Side-chain substitutions in a minibinder against a trafficking protein particle complex subunit

The target is a eukaryotic subunit of the trafficking protein particle (TRAPP) complex, which takes part in vesicle transport. The site is a largely helical surface, bordered by strands and loops, with both nonpolar and acidic side chains.

Target sequence: MSLIGQGSNYYFVIVGKSDNPIFELEYTTKSTEKSSENRNLSQFIAHSSLDLIDESSFSANNSNMYLKVIDKFNEYYVTAFVCASSTVKFLLLHDANKIEDASLRAFFTDIYEIYCKFTLNTFYELHTPIRSSVFEKKALALAKKYLP

Starting minibinder, 93 residues: GYGRQLYKIYQEFDNASSSKERKEIVARTRKLADKLSKENNEPLDPKVEKLFEKFKKIKSVKKSHRNEFLEILYNMLWIVREGQRERKARASQ

In silico complex, binder last:
């Protein structure tokens, strides 16, 4: 049994124009159950970064929507991706910066693709909660693919 | 920004070693919450008002109350950001 390198915990959220969560995903590479305490803290940390994301998104464009790590709260890192309009924000909270930048970029790029497809193929009203098990399964698959 | 300030307050609560310290943190937080509510013209969530009253009345504020305290801090963050959005909307008219 290794005491080092055991799974990581991830909190992913898509945030709408009024700071509202559209989609949330908690993912861990270890089957350790997380407490409600961790979820509340993850939500708070992610939303605490929104001012910095807004500032950084003024420089974003279609070729550079990936903002990288934009904030750090002790052991927690916040990585962000913002669409060109800056109205929908994609955030990943992770507890170590051991993930290769290419993997983070690929994760956000592929998440953005499934998000865009979802918004085009349904009676979905923008900035409202995504209530689709198919979307959730696809998002989870992407997390498993790119997040160690 | 206020996100980092509020996170620091959470850390103080989580690291406090006594109920007395936690009650002092909550009291200071209440003052800040009232200030932010007035500055941003946005009332505290009724649930958060009840949480502040609860913390004032209970005999012991324990570390296990940290999730309820996070709900307070989250509402305070939302109040600041809502005020910012309203000011931006007025400026663009």
């Amino acid at each position: 049994m290794s005491l080092i390198g055991q799974g990581s915990n991830y909190y992913f959220v898509i945030v709408g124009k009024s700071d509202n969560p559209i989609f949330e995903l908690e993912y861990t590479t270890k089957s350790t159950e997380k407490s409600s305490e961790n979820r509340n803290l993850s939500q708070f940390i992610a939303h605490s970064s929104l001012d910095l994301i807004d500032e950084s998104s003024f420089s974003a464009n279609n070729s550079n929507m990936y903002l990288k790590v934009i904030d750090k709260f002790n052991e927690y890192y916040v990585t962000a991706f913002v669409c060109a309009s800056s109205t929908v924000k994609f955030l990943l909270l992770h507890d170590a910066n051991k993930i290769e930048d290419a993997s983070l970029r690929a994760f956000f790029t592929d998440i953005y693709e499934i998000y865009c497809k979802f918004t085009l193929n349904t009676f979905y009203e923008l900035h409202t909660p995504i209530r689709s098990s198919v979307f959730e399964k696809k998002a989870l698959a992407l997390a498993k693919k790119y997040l160690p | 920004g206020y996100g980092r300030q509020l996170y620091k307050i959470y850390q103080e609560f989580d690291n406090a070693s006594s109920s007395k310290e936690r009650k002092e943190i909550v009291a200071r937080t209440r003052k800040l919450a009232d200030k932010l509510s007035k500055e941003n013209n946005e009332p505290l969530d009724p649930k958060v008002e009840k949480l502040f009253e609860k913390f004032k009345k209970i005999k012991s504020v324990k570390k296990s109350h940290r999730n309820e305290f996070l709900e307070i801090l989250y509402n305070m963050l939302w109040i600041v950001r809502e005020g910012q959005r309203e000011r931006k909307a007025r400026a663009s008219q």

All structures and changes in binding described here are computed predictions, and none is a laboratory measurement.

The starting binder meets the target with its first and fourth helices. Binder L6, Y7 and Y10 in helix 1 and L70, L73, Y74 and L77 in helix 4 cover a patch around target L41, F44 and H47. Binder arginines form salt bridges nearby: R4 with target D71, R66 with E37, R81 with D19, D51 and D54, and R85 with D19. Each candidate carries substitutions in the binder and is compared with the working design, the best one found up to that point.

Variant R66F, modelled against the target, shows essentially no change in predicted affinity. The arginine in helix 4 pairs with target E37, whereas the phenylalanine finds no lasting partner. Elsewhere, binder K88 gains a salt bridge to target D54 and binder R81 loses its bridge to D51. The pairing with E37 appears dispensable, and the starting sequence remains the working design.

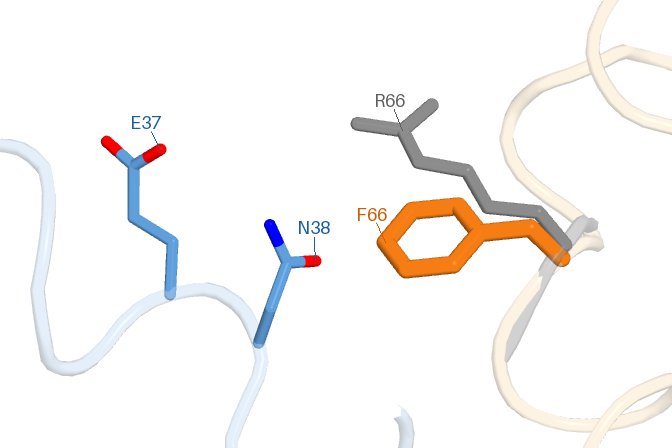
R66F beside target E37 and N38, with the old side chain in gray, the new one in orange and target residues in blue. Here and below, any dashes link polar atoms that lie close in one sampled model; the text follows the consensus of the predictions, so the two can differ.

L70I probably improves binding, according to the prediction. Leucine and isoleucine at this helix 4 position both lie against target N40, L41 and F44, and binder N67 ceases to pack against N40. Isoleucine branches closer to the backbone and may fit the surface better, but the contacts alone do not explain the gain. L70I is carried forward.

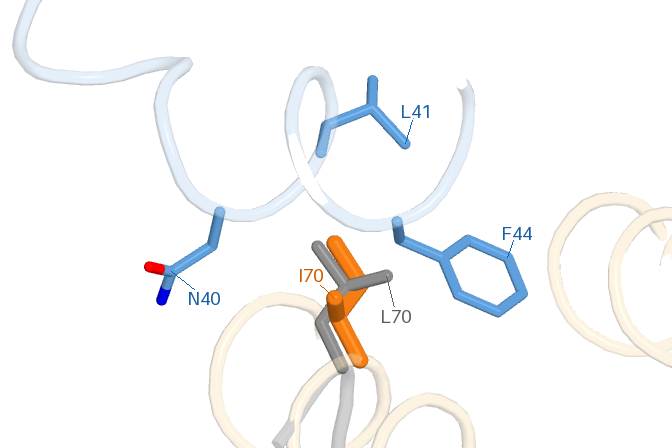
L70I with target N40, L41 and F44.

The Y7D/Y10E/L77F variant, modelled in complex with the target, is seemingly a much weaker binder. In the working design, Y7 rests on target F44, I45 and F73, Y10 on L41, and L77 on F44, H47 and S48. The variant cannot be placed reliably. Burying carboxylates where aromatic rings covered nonpolar surface is likely to be costly, although crowding by F77 could also contribute. The candidate is dropped.

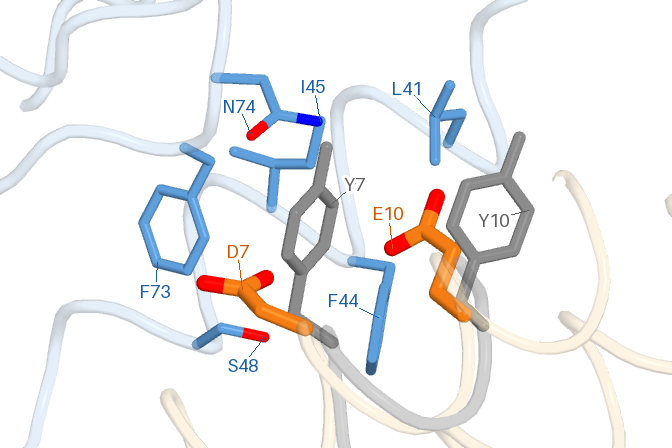
Y7D and Y10E, laid onto the earlier design's pose, with target L41, F44, I45, S48, F73 and N74.

L6I, R81Y and R85S, applied together, yield a far looser predicted binder, with no dependable binding geometry. Beforehand, binder L6 touches target F44, R81 bridges D19, D51 and D54, and R85 pairs with D19. Tyrosine and serine remove positive charge facing this acidic cluster, which is a plausible cause, though it cannot be separated from the change at position 6. None of the substitutions is kept.

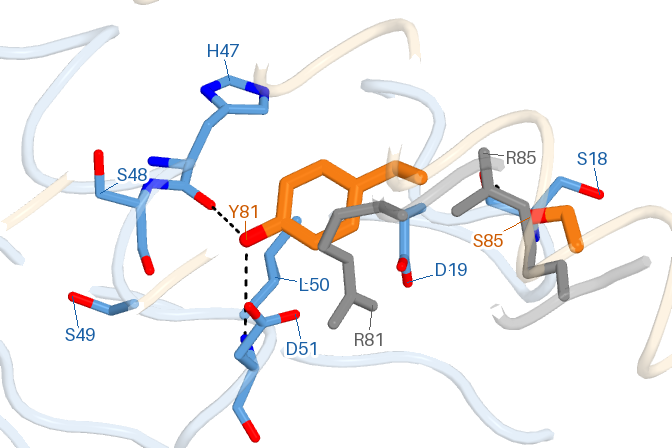
R81Y and R85S near target S18, D19, H47, L50 and D51.

With R66K, the modelled complex stays about as stable as before. In the current working design R66 has no persistent contact with the target, and the lysine has none either. Exchanging one flexible cation for another at the margin of the interface seems to matter little, and R66 stays.

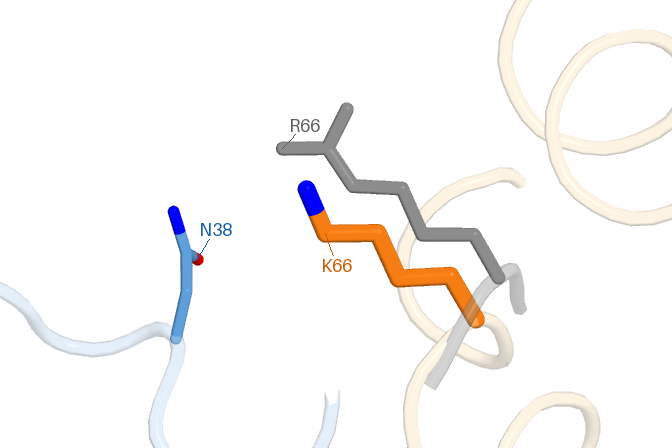
R66K beside target N38.

Variant N67M shows a large loss in predicted affinity. Binder N67, in helix 4, only grazes target E37 and N40, yet the methionine variant has no trustworthy placement. A longer, nonpolar side chain may suit this polar edge poorly, but such light contacts do not account for the size of the effect. N67 is retained.

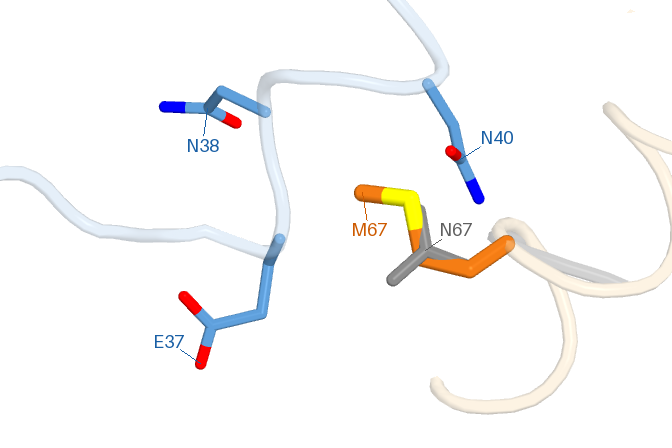
N67M with target E37, N38 and N40.

E71Q probably makes no difference to computed binding. Glutamate and glutamine at this helix 4 position both just brush target N40, so the negative charge appears to do little for or against the interface. The working design keeps E71.

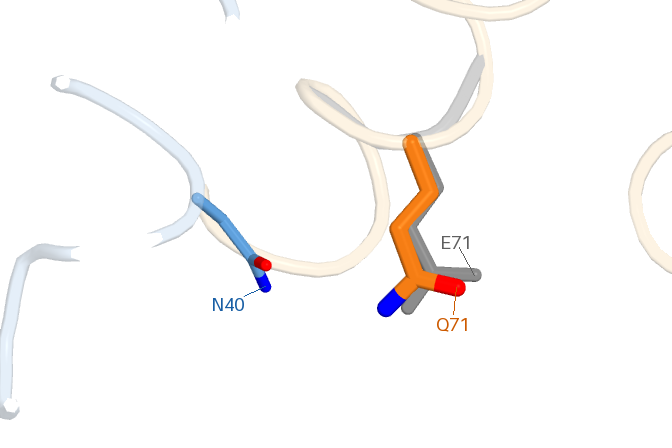
E71Q next to target N40.

The L73W variant, modelled with the target, appears to be a far weaker binder. Tryptophan contacts target F44 just as the leucine does, but farther along helix 4, R81 loses its salt bridge to target D51. One reading is that the bulky indole does not fit the space beside F44 and disturbs the seating of the helix. The substitution is discarded.

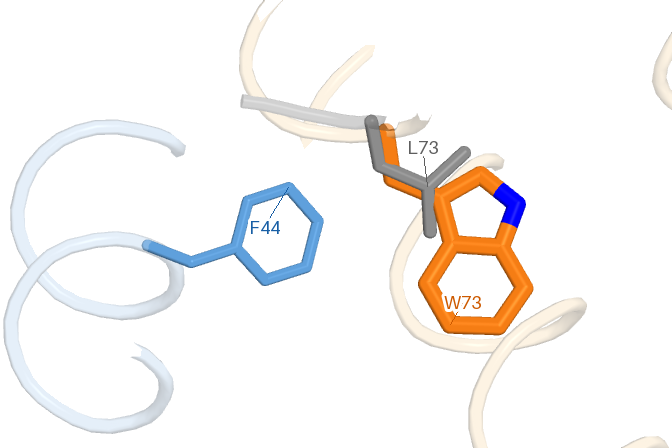
L73W against target F44.

R4H, W78I and R85K, applied to the working design, yield a tighter predicted binder. In helix 1, R4 has a salt bridge to target D71 and a hydrogen bond to the backbone of K72; H4 instead hydrogen-bonds to D71 and packs against D71 and F73. In helix 4, I78 settles on target H47, where W78 had no stable contact. K85 preserves the salt bridge to target D19 without the arginine's packing on S18 and D19.

Elsewhere, binder Y7 gains contact with target N74, while I70 and L73 lose theirs with F44 and binder E82 comes near the like-charged D19. The new packing by compact side chains may outweigh these costs, but no single substitution can be credited. All three enter the working design.

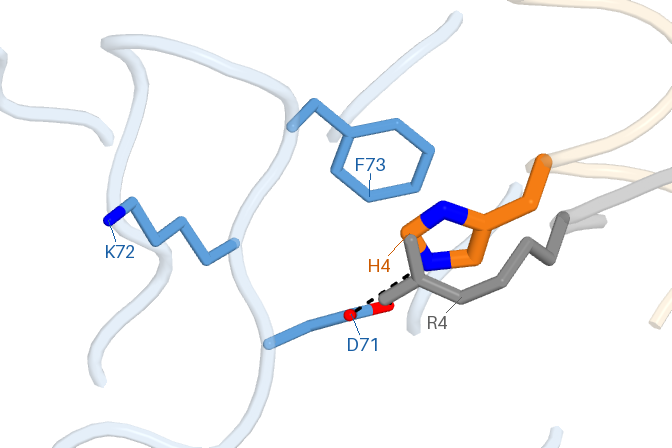
R4H with target D71, K72 and F73.

Owing to H4Y, Y7L and E71Y together, the predicted complex weakens sharply. Y4 loses the histidine's hold on target D71 and F73. L7 still lies on target F44, I45 and F73 and adds S48, but it gives up L41 and N74, and Y71 loses the glutamate's faint contact with N40. Neighbouring binder residues pick up contacts, including Y10 with target F73, apparently without compensating. A poorer fit of helix 1 is a reasonable inference, and the set is rejected.

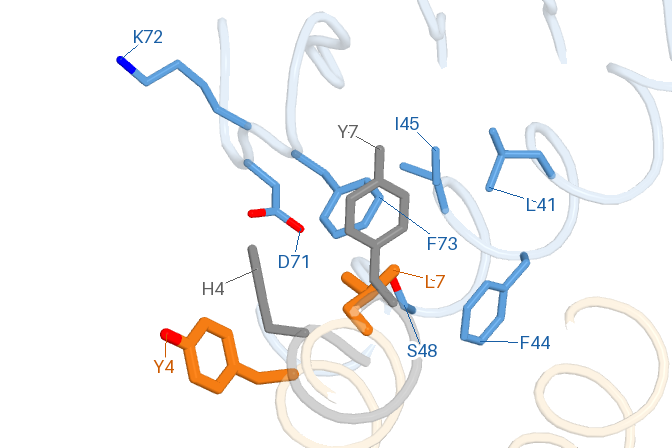
Y7L and H4Y among target L41, F44, I45, S48, D71, K72 and F73.

Variant N67D shows no appreciable change in computed affinity. Aspartate skims target E37 and N40 much as asparagine skims N38 and N40, and binder Y74 loses its contact with Q43. Set beside N67M, this suggests that a short polar side chain suits position 67, whether charged or neutral. The working design is unchanged.

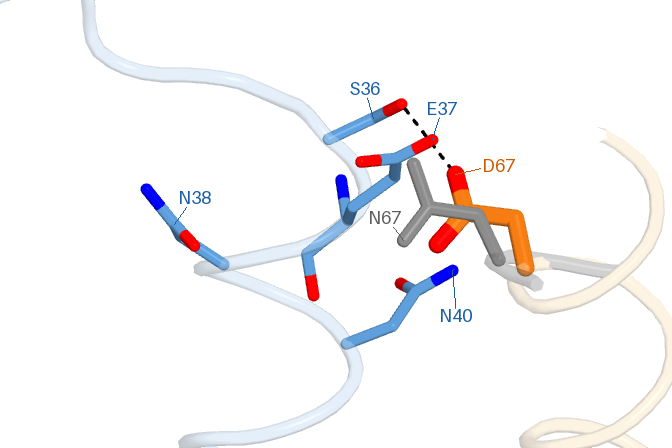
N67D near target S36, E37, N38 and N40.

Q11F with E71I is expected to make little difference to binding. Position 11 in helix 1 only just reaches target N74, and position 71 only just reaches N40, both before and after the change. Binder I70 regains contact with target F44, but the new nonpolar side chains seem to find little to bury against these polar residues. Neither is adopted.

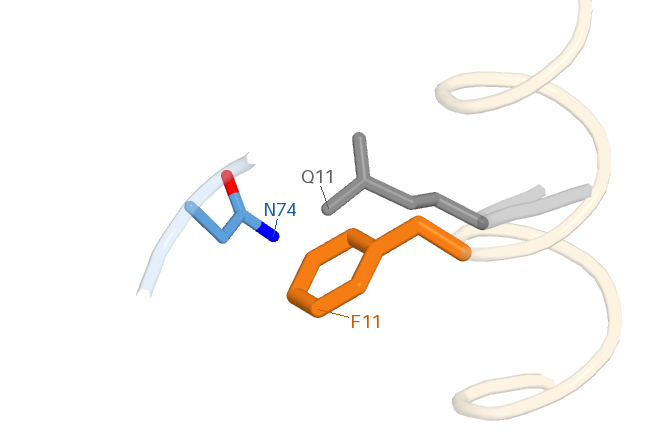
Q11F beside target N74.

The Y10R/I70S variant is seemingly a much weaker binder when modelled, and its position on the target is uncertain. Binder Y10 and I70 close on target L41 from different helices, with I70 also touching N40. A charged arginine and a small polar serine would strip much of the nonpolar cover from L41, although their separate effects are unknown. Y10 and I70 remain.

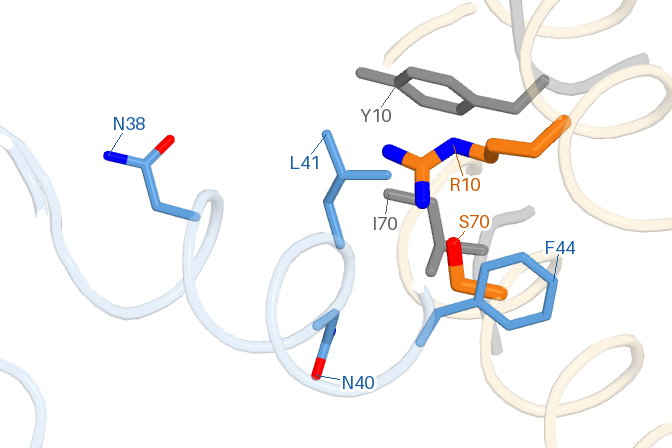
I70S and Y10R with target N38, N40, L41 and F44.

Y7F, R81I and K85R, applied to this binder, yield a far looser complex in the prediction. F7 keeps the tyrosine's contacts with target L41, F44, I45, F73 and N74, and R85 keeps the salt bridge to D19. I81, however, merely grazes target H47, giving up the arginine's bridges to D19, D51 and D54 and its packing on L50. The contacts point to R81I as the likeliest cause, although this candidate does not isolate it. The substitutions are set aside.

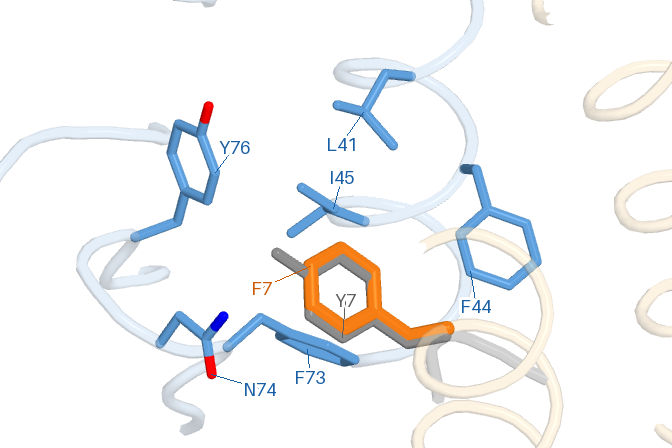
Y7F with target L41, F44, I45, F73, N74 and Y76.

Owing to I70L and R81M, the modelled complex weakens greatly, and no reliable arrangement emerges. I70L restores the leucine that was less favored earlier beside target N40 and L41. Methionine at position 81 is long and flexible like arginine but offers no charge to target D19, D51 and D54. Because the starting design accommodates L70, the lost charge probably matters more. Neither change is kept.

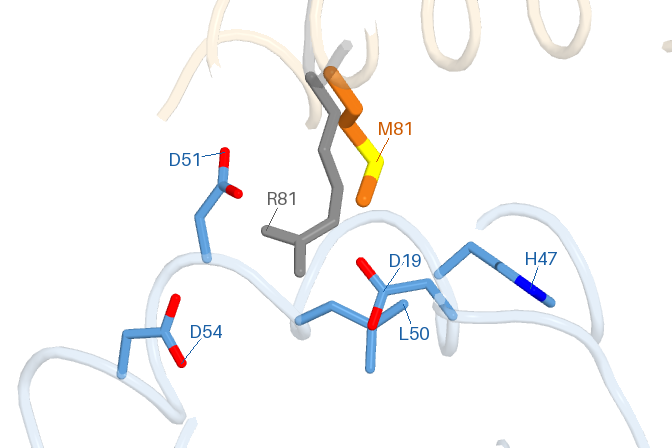
R81M with target D19, H47, L50, D51 and D54.

Variant Y74T/Q84R shows a gain in predicted affinity. Both positions lie in helix 4. Y74 packs against target Q43, F44 and H47 and hydrogen-bonds to H47, whereas the small threonine scarcely reaches F44. At position 84, a glancing contact with target D51 becomes close packing and a salt bridge. Binder I70 and L73 also return to target F44, and R81 now packs against D51. The added cation may complement the acidic cluster, and removing the ring may let the helix sit closer, but these contributions are not separated. Both substitutions join the working design.

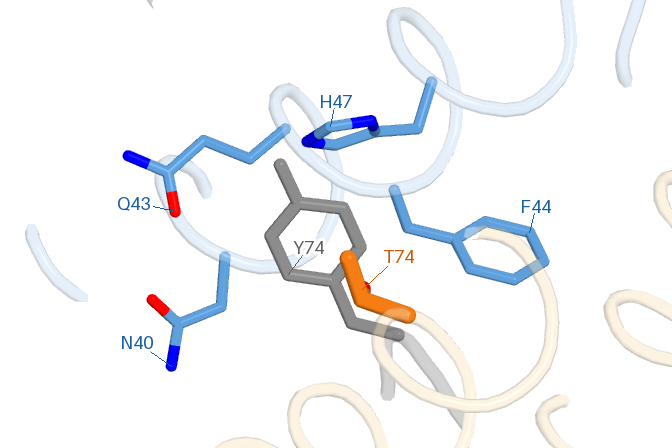
Y74T near target N40, Q43, F44 and H47.

R81K is predicted to impair binding severely. Binder R81 forms salt bridges with target D19, D51 and D54 and lies against L50, while lysine retains only the bridge to D19. Since this lone substitution preserves the charge, the loss suggests that the position depends on arginine's reach and its broad guanidinium group, which can engage several carboxylates at once. R81 is retained.

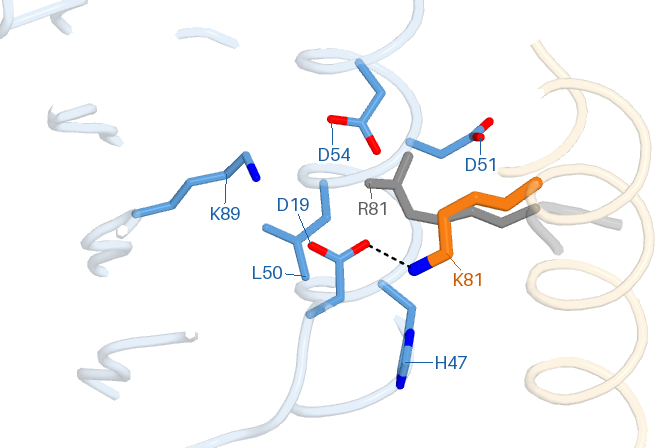
R81K with target D19, H47, L50, D51, D54 and K89.

The best design overall carries R4H, L70I, Y74T, W78I, Q84R and R85K. It is predicted to bind far better than the starting design, and its interface is modelled with confidence.

Final sequence: GYGHQLYKIYQEFDNASSSKERKEIVARTRKLADKLSKENNEPLDPKVEKLFEKFKKIKSVKKSHRNEFIEILTNMLIIVREGRKERKARASQ

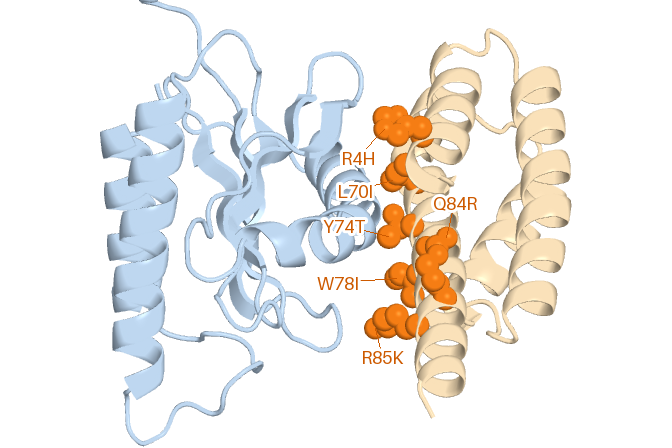
The whole final complex, with the target in pale blue, the binder in pale orange and the side chains that differ from the start as orange spheres.

The predictions favor a binder that combines nonpolar cover of the target's helical patch with positive charge at its acidic cluster. On the patch around target L41, F44 and H47, the favored binder residues are aromatic rings at positions 7 and 10 and medium-sized aliphatic side chains at 6, 70, 73, 77 and 78, with isoleucine preferred to leucine at 70. At the cluster of target D19, D51 and D54, the clearest requirement is arginine at binder position 81, accompanied by cations at 84 and 85. Binder H4, which meets target D71 and F73, is favored as part of a combination, as are T74, I78, R84 and K85.

The predictions argue against replacing binder R81, even with lysine, and against tryptophan at 73 or methionine at 67, where a short polar residue fares better. They also disfavor combinations that put charged or small polar residues at 7, 10 or 70, and the one that includes tyrosine at 4 and leucine at 7. Binder positions 11, 66 and 71 lie at the rim and accept several changes of chemistry with little effect on predicted binding.